# Reshaping a nanobody against TnpV

The target was TnpV, a bacterial protein, although the sequence used may be just one domain of it. The binding site was almost entirely helical, mixing hydrophobic side chains with many charged ones, mostly acidic.

Target sequence: MKEKIIENGIEYVKRGDYYYPNVEVPKKRYPIGVYGRLHKEFIKEYRKGFYTSLILQGKLDEYIYEIDREAYNMLNDLISKYAEQEGVTEKLKAENQMLWVQRMNNIRSRVTDIVNSDFIFV

Starting nanobody, 116 residues: QVQLQESGGGLVQPGGSLRLSCAASGDTSRIYEVGWYRQSPGKQRELVATILRSGLTIHVYSVKGRFTISRENAKNAWYLQMNSLKPEDTGVYYCHAKVRGFGQSWGQGTQVTVSS

Predicted starting complex, target first:
């Protein structure tokens, strides 16, 4: 099993049993990644009243930071829930490691879409 | 803030059915996940089922095929239809919501007892 893989032009690094994007996002001691940036642009475009309210309260940066953190927590939580429901377990990994990786990658892809549609772009 | 109120619990014979309801009030527009959890005496609270904003559902293996989580957006309400109830389903059932930007909210629970 490779310690690193490339999928869709993005390098992923194995950490424990999962592959994560090999990226570093340093910013103002609040590492805001892609999810925070996407949500900010979404509310700026499609939730203008809410966006303006956050600016007037001086709370936009704090809100976006928390959204970014929550999105990653949601991602990891849903990956775990789907893995359990679909039988993608340590037993499967021991019996057929390649199948385990394929199924985990499939779950990660589906959960990424869910986080975008159910959390970020609402 | 979101407040949750469960209802529909009670005493039922094995093989019977119950429908639990969870009504939400407050700012419900940011809820992205609702779940039902249960706690048997002396045990930790455990997930039963989850429904996502998109309508996708996740049920734990022990209730799959017997329980169905659902949602009625017009009423800000979620339901757990419980069929083919077994004594091991006995416990306090809690409604749980994850709220974007505001954390989590729990209901106070409703008792379900499955016994002859």
């Amino acid at each position: 099993m490779k310690e690193k893989i490339i999928e869709n032009g993005i390098e992923y690094v194995k950490r424990g049993d999962y592959y994560y994007p090999n990226v570093e996002v340093p910013k103002k001691r609040y590492p805001i990644g892609v999810y925070g940036r996407l949500h900010k642009e979404f509310i700026k475009e499609y939730r203008k009243g809410f966006y303006t309210s956050l600016i007037l309260q001086g709370k936009l940066d704090e809100y976006i930071y928390e959204i970014d953190r929550e999105a990653y927590n949601m991602l990891n939580d849903l990956i775990s829930k789907y893995a359990e429901q679909e039988g993608v377990t340590e037993k499967l990994k021991a019996e057929n490691q390649m199948l385990w990786v394929q199924r985990m990658n499939n779950i990660r892809s589906r959960v990424t879409d869910i986080v975008n549609s159910d959390f970020i772009f609402v | 803030q979101v407040q949750l109120q469960e209802s529909g619990g009670g005493l039922v014979q094995p093989g019977g059915s119950l429908r639990l309801s969870c009504a939400a009030s407050g700012d419900t527009s940011r809820i992205y996940e609702v779940g039902w959890y249960r706690q048997s005496p002396g045990k930790q609270r455990e997930l039963v089922a989850t429904i996502l904003r998109s309508g996708l559902t996740i049920h734990v293996y022990s209730v799959k095929g017997r329980f169905t989580i659902s949602r009625e957006n017009a009423k800000n309400a979620w339901y757990l239809q419980m069929n083919s109830l077994k004594p091991e389903d006995t416990g306090v059932y809690y409604c749980h919501a994850k709220v974007r930007g505001f954390g989590q909210s729990w209901g106070q629970g409703t008792q379900v007892t499955v016994s002859s």

Nothing was measured at the bench; all structures and outcomes here are computed predictions. Numbering runs sequentially along each chain rather than following an antibody scheme. Each trial swapped nanobody residues in the working design, meaning the best so far, and was compared with it.

## Tyr32 to Trp, Arg53 to Ile, Ile58 to Thr, Arg100 to Tyr

Tyr32 in CDR1 lay against target Met74 and Phe119. In CDR2, Arg53 touched target Asp118 and Val122, and Ile58 covered Lys81, Tyr82 and Gln85. Arg100 in CDR3 leaned on target Ile67 and Phe119 and hydrogen-bonded to the backbone of Phe119 and Val122. At first pass, these swaps seemed to hurt predicted binding badly. No reliable pose emerged, and no single swap could be blamed.

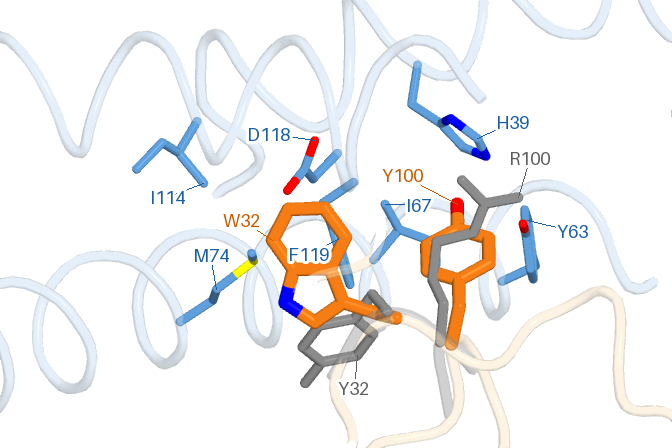
Arg100 to Tyr and Tyr32 to Trp, overlaid on the earlier pose near target Met74 and Phe119, with old side chains gray, new ones orange and target residues blue. These views use one predicted model apiece and draw its polar contacts as dashes; the description keeps to bonds found in a majority of the models.

## Ile58 to Ser

This trial changed only Ile58, which sat on target Lys81, Tyr82 and Gln85. The computed verdict was detrimental. Serine hydrogen-bonded to Gln85 but gave up the packing, and nanobody Glu33 lost its salt bridge to target Lys81. One hydrogen bond was probably poor payment for the hydrophobic cover.

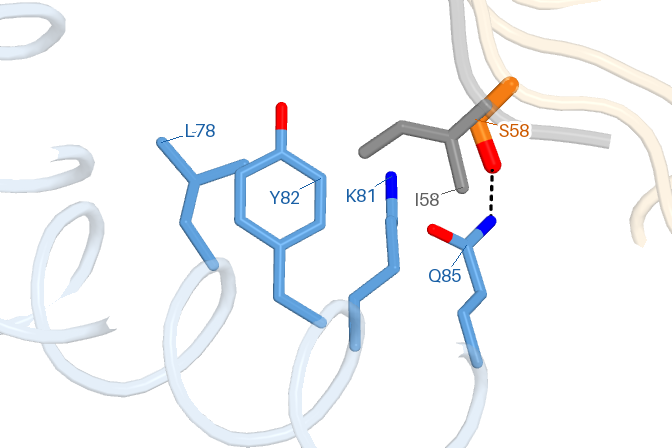
Ile58 to Ser beside target Lys81, Tyr82 and Gln85.

## Val99 to Ile

Val99 in CDR3 only grazed target Glu70. With isoleucine, the predicted association improved, and this became the working design. Ile99 made hardly any contact either, but nanobody Phe102 now rested on target Glu66 and Arg69 and made a backbone hydrogen bond to Glu70, while Arg100 lost its bond to target Val122. The benefit was probably indirect, through the loop's shape.

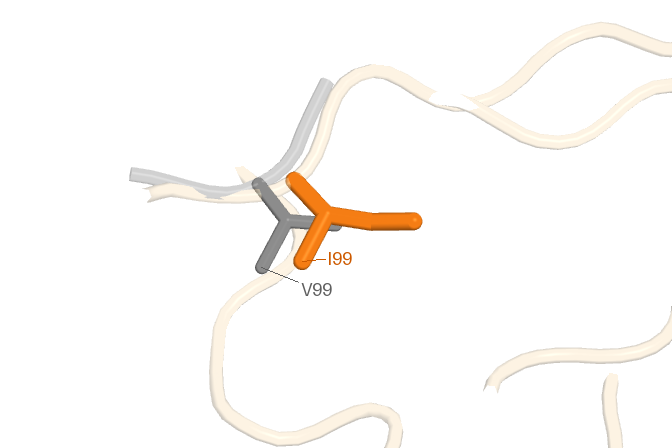
Val99 to Ile, with no target residue near enough to draw.

## Ile58 to Val

Valine trimmed one carbon from the side chain covering target Lys81, Tyr82 and Gln85. According to the prediction, this made the nanobody worse at holding the target. Val58 kept those partners, but nanobody Leu52 came off target Ile114, so CDR2 may have sat less snugly.

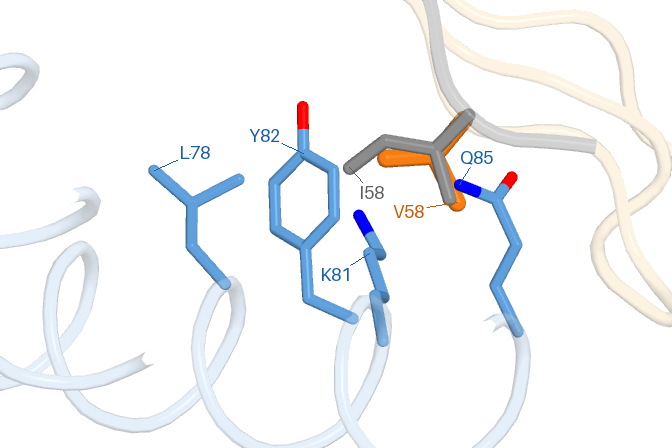
Ile58 to Val beside target Leu78, Lys81, Tyr82 and Gln85.

## Tyr32 to His, His59 to Leu, Ile99 to Lys, Arg100 to Met

Tyr32 now hydrogen-bonded to target Glu70 besides touching Met74 and Phe119, and His59 in CDR2 made a backbone bond to target Gln85. Ile99 skimmed target Glu70, and Arg100 held Ile67 and Phe119. The set was predicted to hurt binding severely. Met100 kept the packing but could not bond to the target backbone, His32 lost Met74, and Leu59 scarcely reached Gln85. Any of these could have contributed.

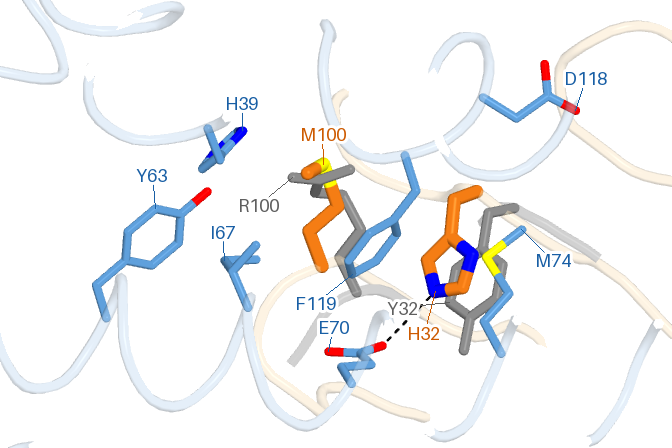
Arg100 to Met and Tyr32 to His near target Ile67, Glu70, Met74 and Phe119.

## Ser54 to Thr, Leu56 to Val, Arg100 to Phe, Phe102 to Glu

In CDR2, Ser54 hydrogen-bonded to target Asp118 and Leu56 touched Ile114. Arg100 held target Ile67 and Phe119, while Phe102 lay across Glu66, Arg69 and Glu70. The variant was computed to be strongly detrimental and had no trustworthy pose. Removing a positive charge and adding a negative one beside target glutamates was a plausible cause.

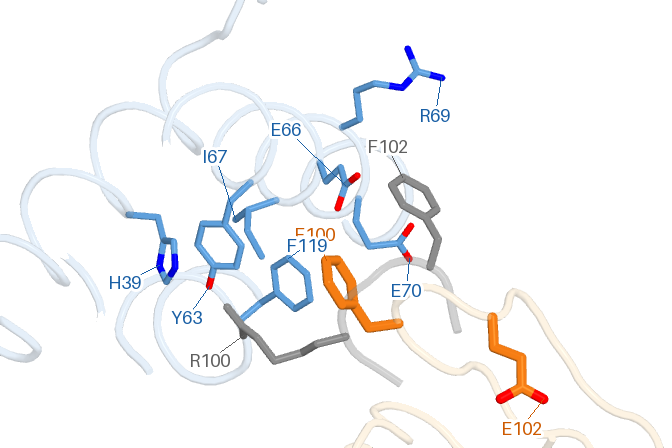
Arg100 to Phe and Phe102 to Glu near target Glu66, Arg69, Glu70 and Phe119.

## Gly101 to Leu

Gly101 in CDR3 offered a backbone hydrogen bond to target Glu70. With leucine, the predicted association held about level, and the swap was not kept. Leu101 retained the bond and reached target Tyr63, Glu66 and Ile67, but nanobody Phe102 slipped off Glu66 and Arg69. Gains and losses may have cancelled.

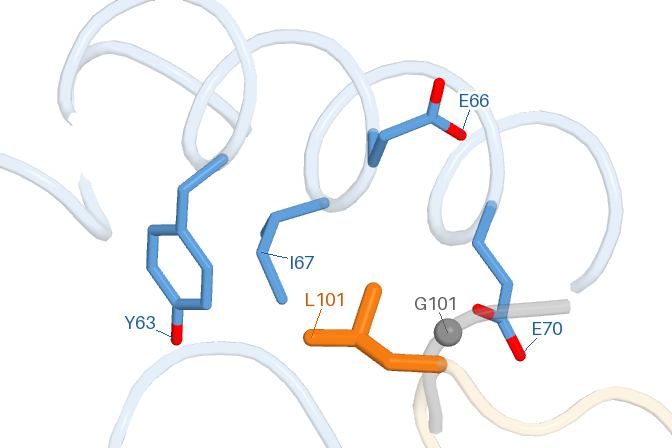
Gly101 to Leu beside target Tyr63, Glu66, Ile67 and Glu70.

## Arg100 to Gly

This swap removed the side chain that lay on target Ile67 and Phe119 and bonded to the latter's backbone. The prediction made the nanobody far worse at holding on. Gly100 only brushed target Glu70 and Phe119, suggesting that the arginine had been an anchor.

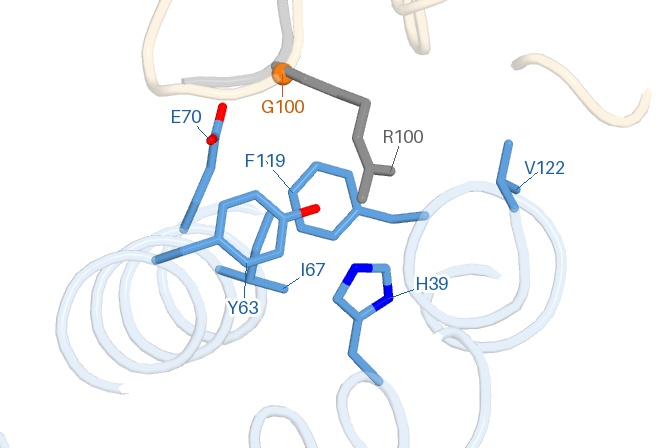
Arg100 to Gly near target Ile67, Phe119 and Val122.

## Glu33 to Asp

Glu33 in CDR1 formed a salt bridge with target Lys81 but also sat near the like-charged Asp77. Shortening it seemed to help predicted binding, and Asp33 entered the working design. Both charge relationships persisted, while nanobody Leu52 and Arg53 lost packing on target Ile114 and Asp118, respectively. The contacts did not explain the gain.

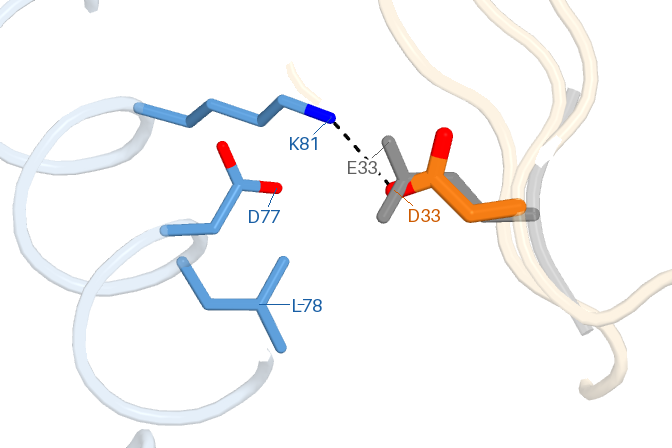
Glu33 to Asp beside target Asp77, Leu78 and Lys81.

## Ser54 to Gly, Leu56 to Ala, Ile58 to Val, Gly101 to Leu

Ser54 bonded to target Asp118, Leu56 touched Ile114, Ile58 covered the Tyr82 patch, and Gly101 bonded to Glu70. The computed verdict was beneficial, and all four swaps were carried forward. Gly54 kept the backbone bond, Ala56 and Val58 kept their partners, and Leu101 added target Tyr63 and Ile67. Nanobody Leu52 and Arg53 regained their packing, although Asp33 lost its salt bridge.

A slimmer CDR2 may have seated better, but no swap could be credited individually. Tried alone on an earlier design, Val58 had been unfavorable and Leu101 neutral, so context apparently mattered.

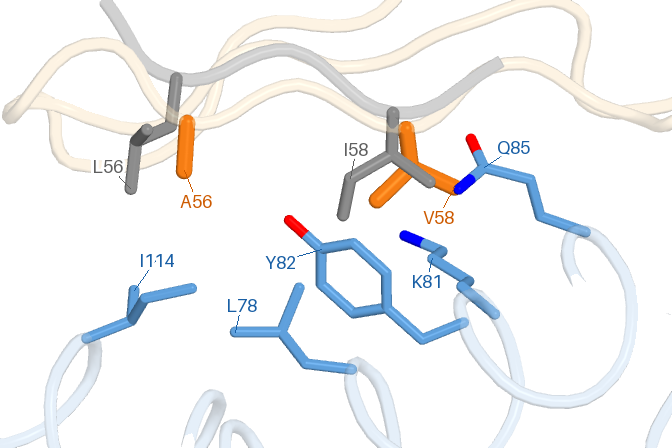
Ile58 to Val and Leu56 to Ala near target Lys81, Tyr82, Gln85 and Ile114.

## Arg53 to Lys

Arg53 rested on target Asp118 and Val122. With lysine, the modelled association was about unchanged, and arginine stayed. Lys53 kept Asp118 but not Val122, so that second contact probably mattered little.

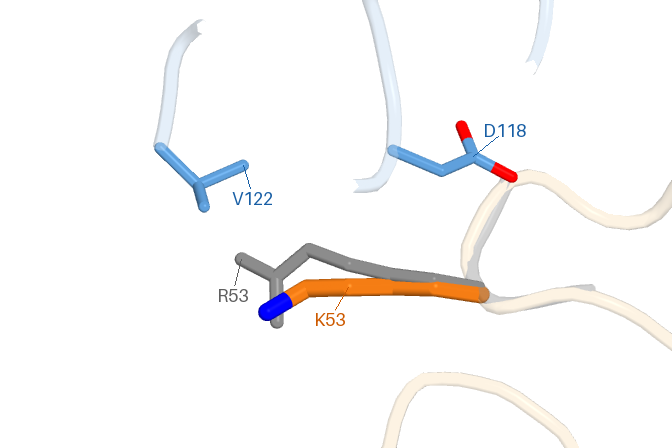
Arg53 to Lys beside target Asp118 and Val122.

## Asp33 to Tyr, Thr50 to Gln, Ile99 to Phe, Arg100 to Tyr

Asp33 sat near target Asp77, Thr50 in CDR2 grazed Lys81, Ile99 grazed Glu70, and Arg100 gripped Phe119. According to the prediction, these swaps left the nanobody much worse at holding the target. Tyr100 moved to target Tyr63 and Ile67, abandoning Phe119, and the other new residues made little or no steady contact. Nanobody Leu52 also left target Leu78 and Ile114, suggesting a wider shift.

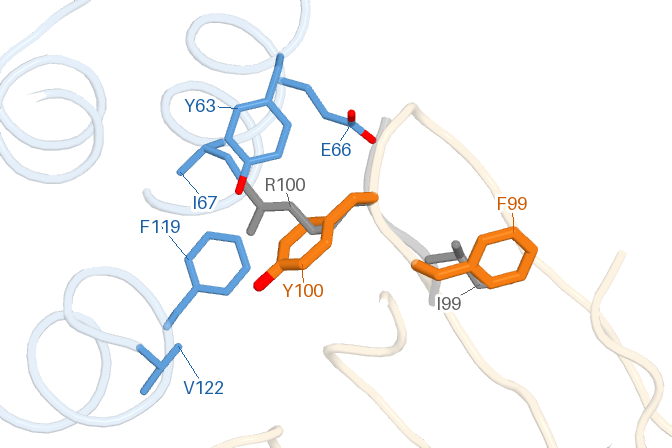
Arg100 to Tyr and Ile99 to Phe near target Tyr63, Ile67 and Phe119, with the old binder overlaid on the new pose.

## Leu101 to Lys

Leu101 lay on target Tyr63 and Ile67, its backbone bonded to Glu70. Lysine was predicted to hurt binding greatly, even though it formed a salt bridge with target Glu66. The leucine's packing disappeared, and nanobody Tyr32 lost target Glu70 and Phe119. Since glycine had been tolerated here, missing bulk was unlikely to be the whole reason; the charge may have pulled the loops out of position.

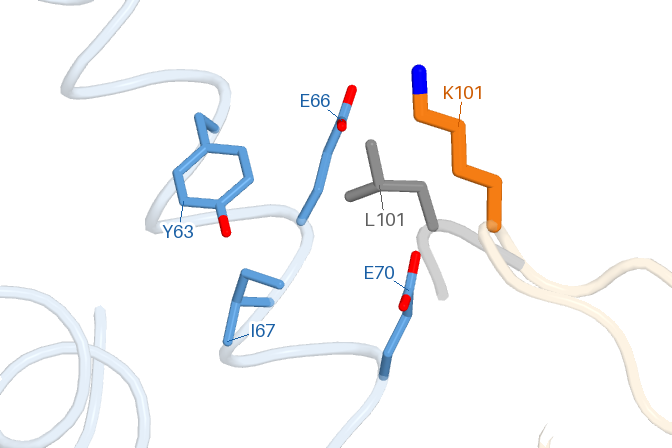
Leu101 to Lys beside target Tyr63, Glu66, Ile67 and Glu70.

## Thr50 to Ile, Ile99 to Val, Arg100 to Lys, Phe102 to Trp

Thr50 and Ile99 were marginal contacts, whereas Arg100 held target Phe119 and Phe102 spanned Glu66, Arg69 and Glu70. The computed effect was strongly detrimental. Ile50 and Val99 remained marginal, Lys100 preserved the backbone bond to Phe119, and Trp102 found no stable contact. Position 102 and the reversal at 99 were therefore suspects, though lysine was not cleared.

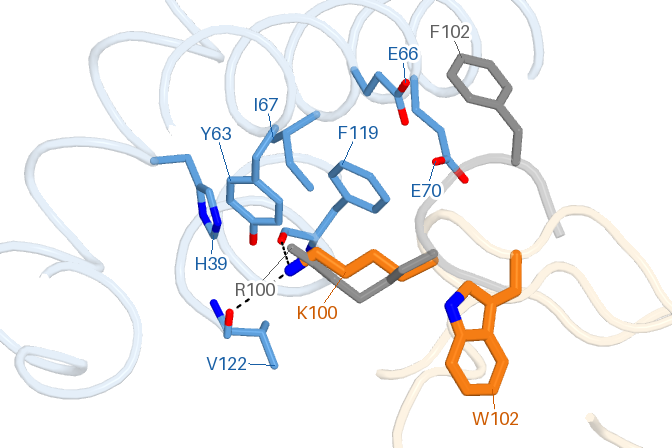
Arg100 to Lys and Phe102 to Trp near target Glu66, Glu70, Phe119 and Val122.

## Arg100 to Phe

Here an aromatic ring alone replaced the arginine that touched and hydrogen-bonded to target Phe119. The predicted association deteriorated sharply. Phe100 lay against target Phe119 and Val122 without the backbone bond, so hydrophobic contact by itself seemed insufficient.

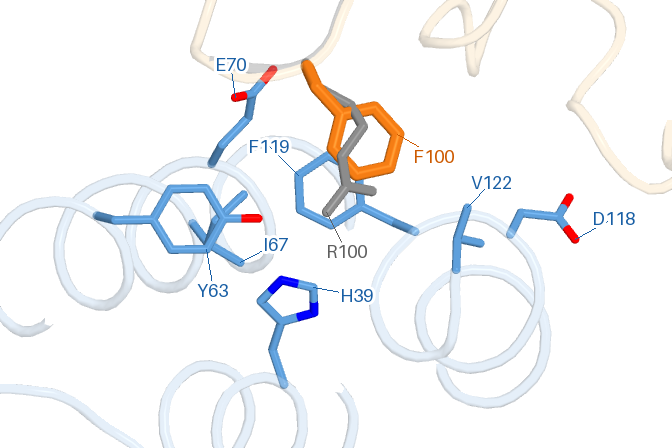
Arg100 to Phe near target Ile67, Phe119 and Val122.

## Arg100 to Ser

Serine put a short polar group in place of the arginine reaching target Phe119. The nanobody was predicted to hold the target far worse, and no dependable pose was found. Serine can donate a hydrogen bond, but presumably lacked the reach and charge.

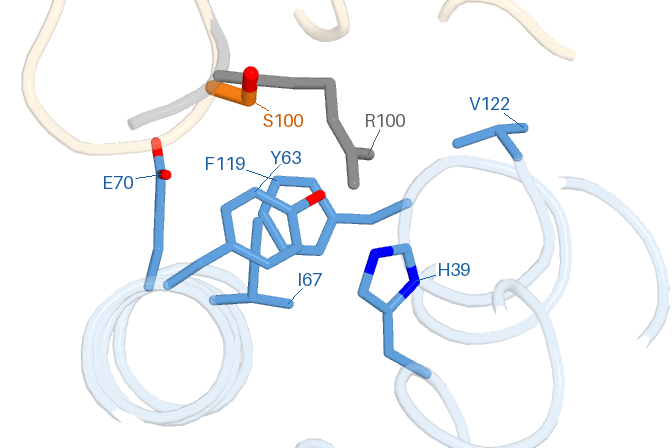
Arg100 to Ser, overlaid on the earlier pose near target Ile67, Phe119 and Val122.

## What TnpV wants from a binder

The best design carried Glu33 to Asp, Ser54 to Gly, Leu56 to Ala, Ile58 to Val, Val99 to Ile and Gly101 to Leu. Its predicted binding was far better than the starting nanobody's, and its interface was modelled with confidence.

Final sequence: QVQLQESGGGLVQPGGSLRLSCAASGDTSRIYDVGWYRQSPGKQRELVATILRGGATVHVYSVKGRFTISRENAKNAWYLQMNSLKPEDTGVYYCHAKIRLFGQSWGQGTQVTVSS

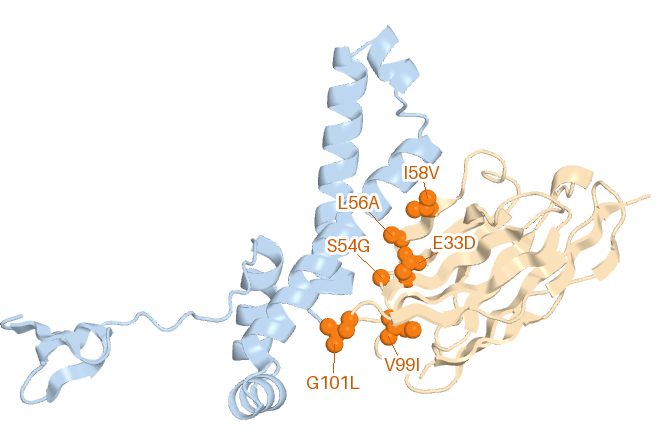
The final complex, with the target pale blue, the nanobody pale orange and side chains that differ from the start as orange spheres.

Above all, the predictions favored arginine at nanobody position 100, long enough to lie on target Phe119 and bond to its backbone. Every variant lacking it fared far worse, although only glycine, phenylalanine and serine were tested alone. Beside it they favored Ile99, leucine at 101 against target Tyr63 and Ile67, and Phe102 across Glu66, Arg69 and Glu70. Nanobody Tyr32 bridged target Glu70, Met74 and Phe119, and Lys98 paired with target Asp77, but neither was tested in isolation.

In CDR2, the favored design placed Leu52 on target Leu78 and Ile114, small residues at 54 and 56, and a branched hydrophobic side chain at 58 over target Tyr82. Position 53 accepted arginine or lysine, and in CDR1 aspartate was preferred to glutamate at 33. The predictions argued against trading packing for a new polar contact, as with Ser58 or Lys101, even when the new bond formed.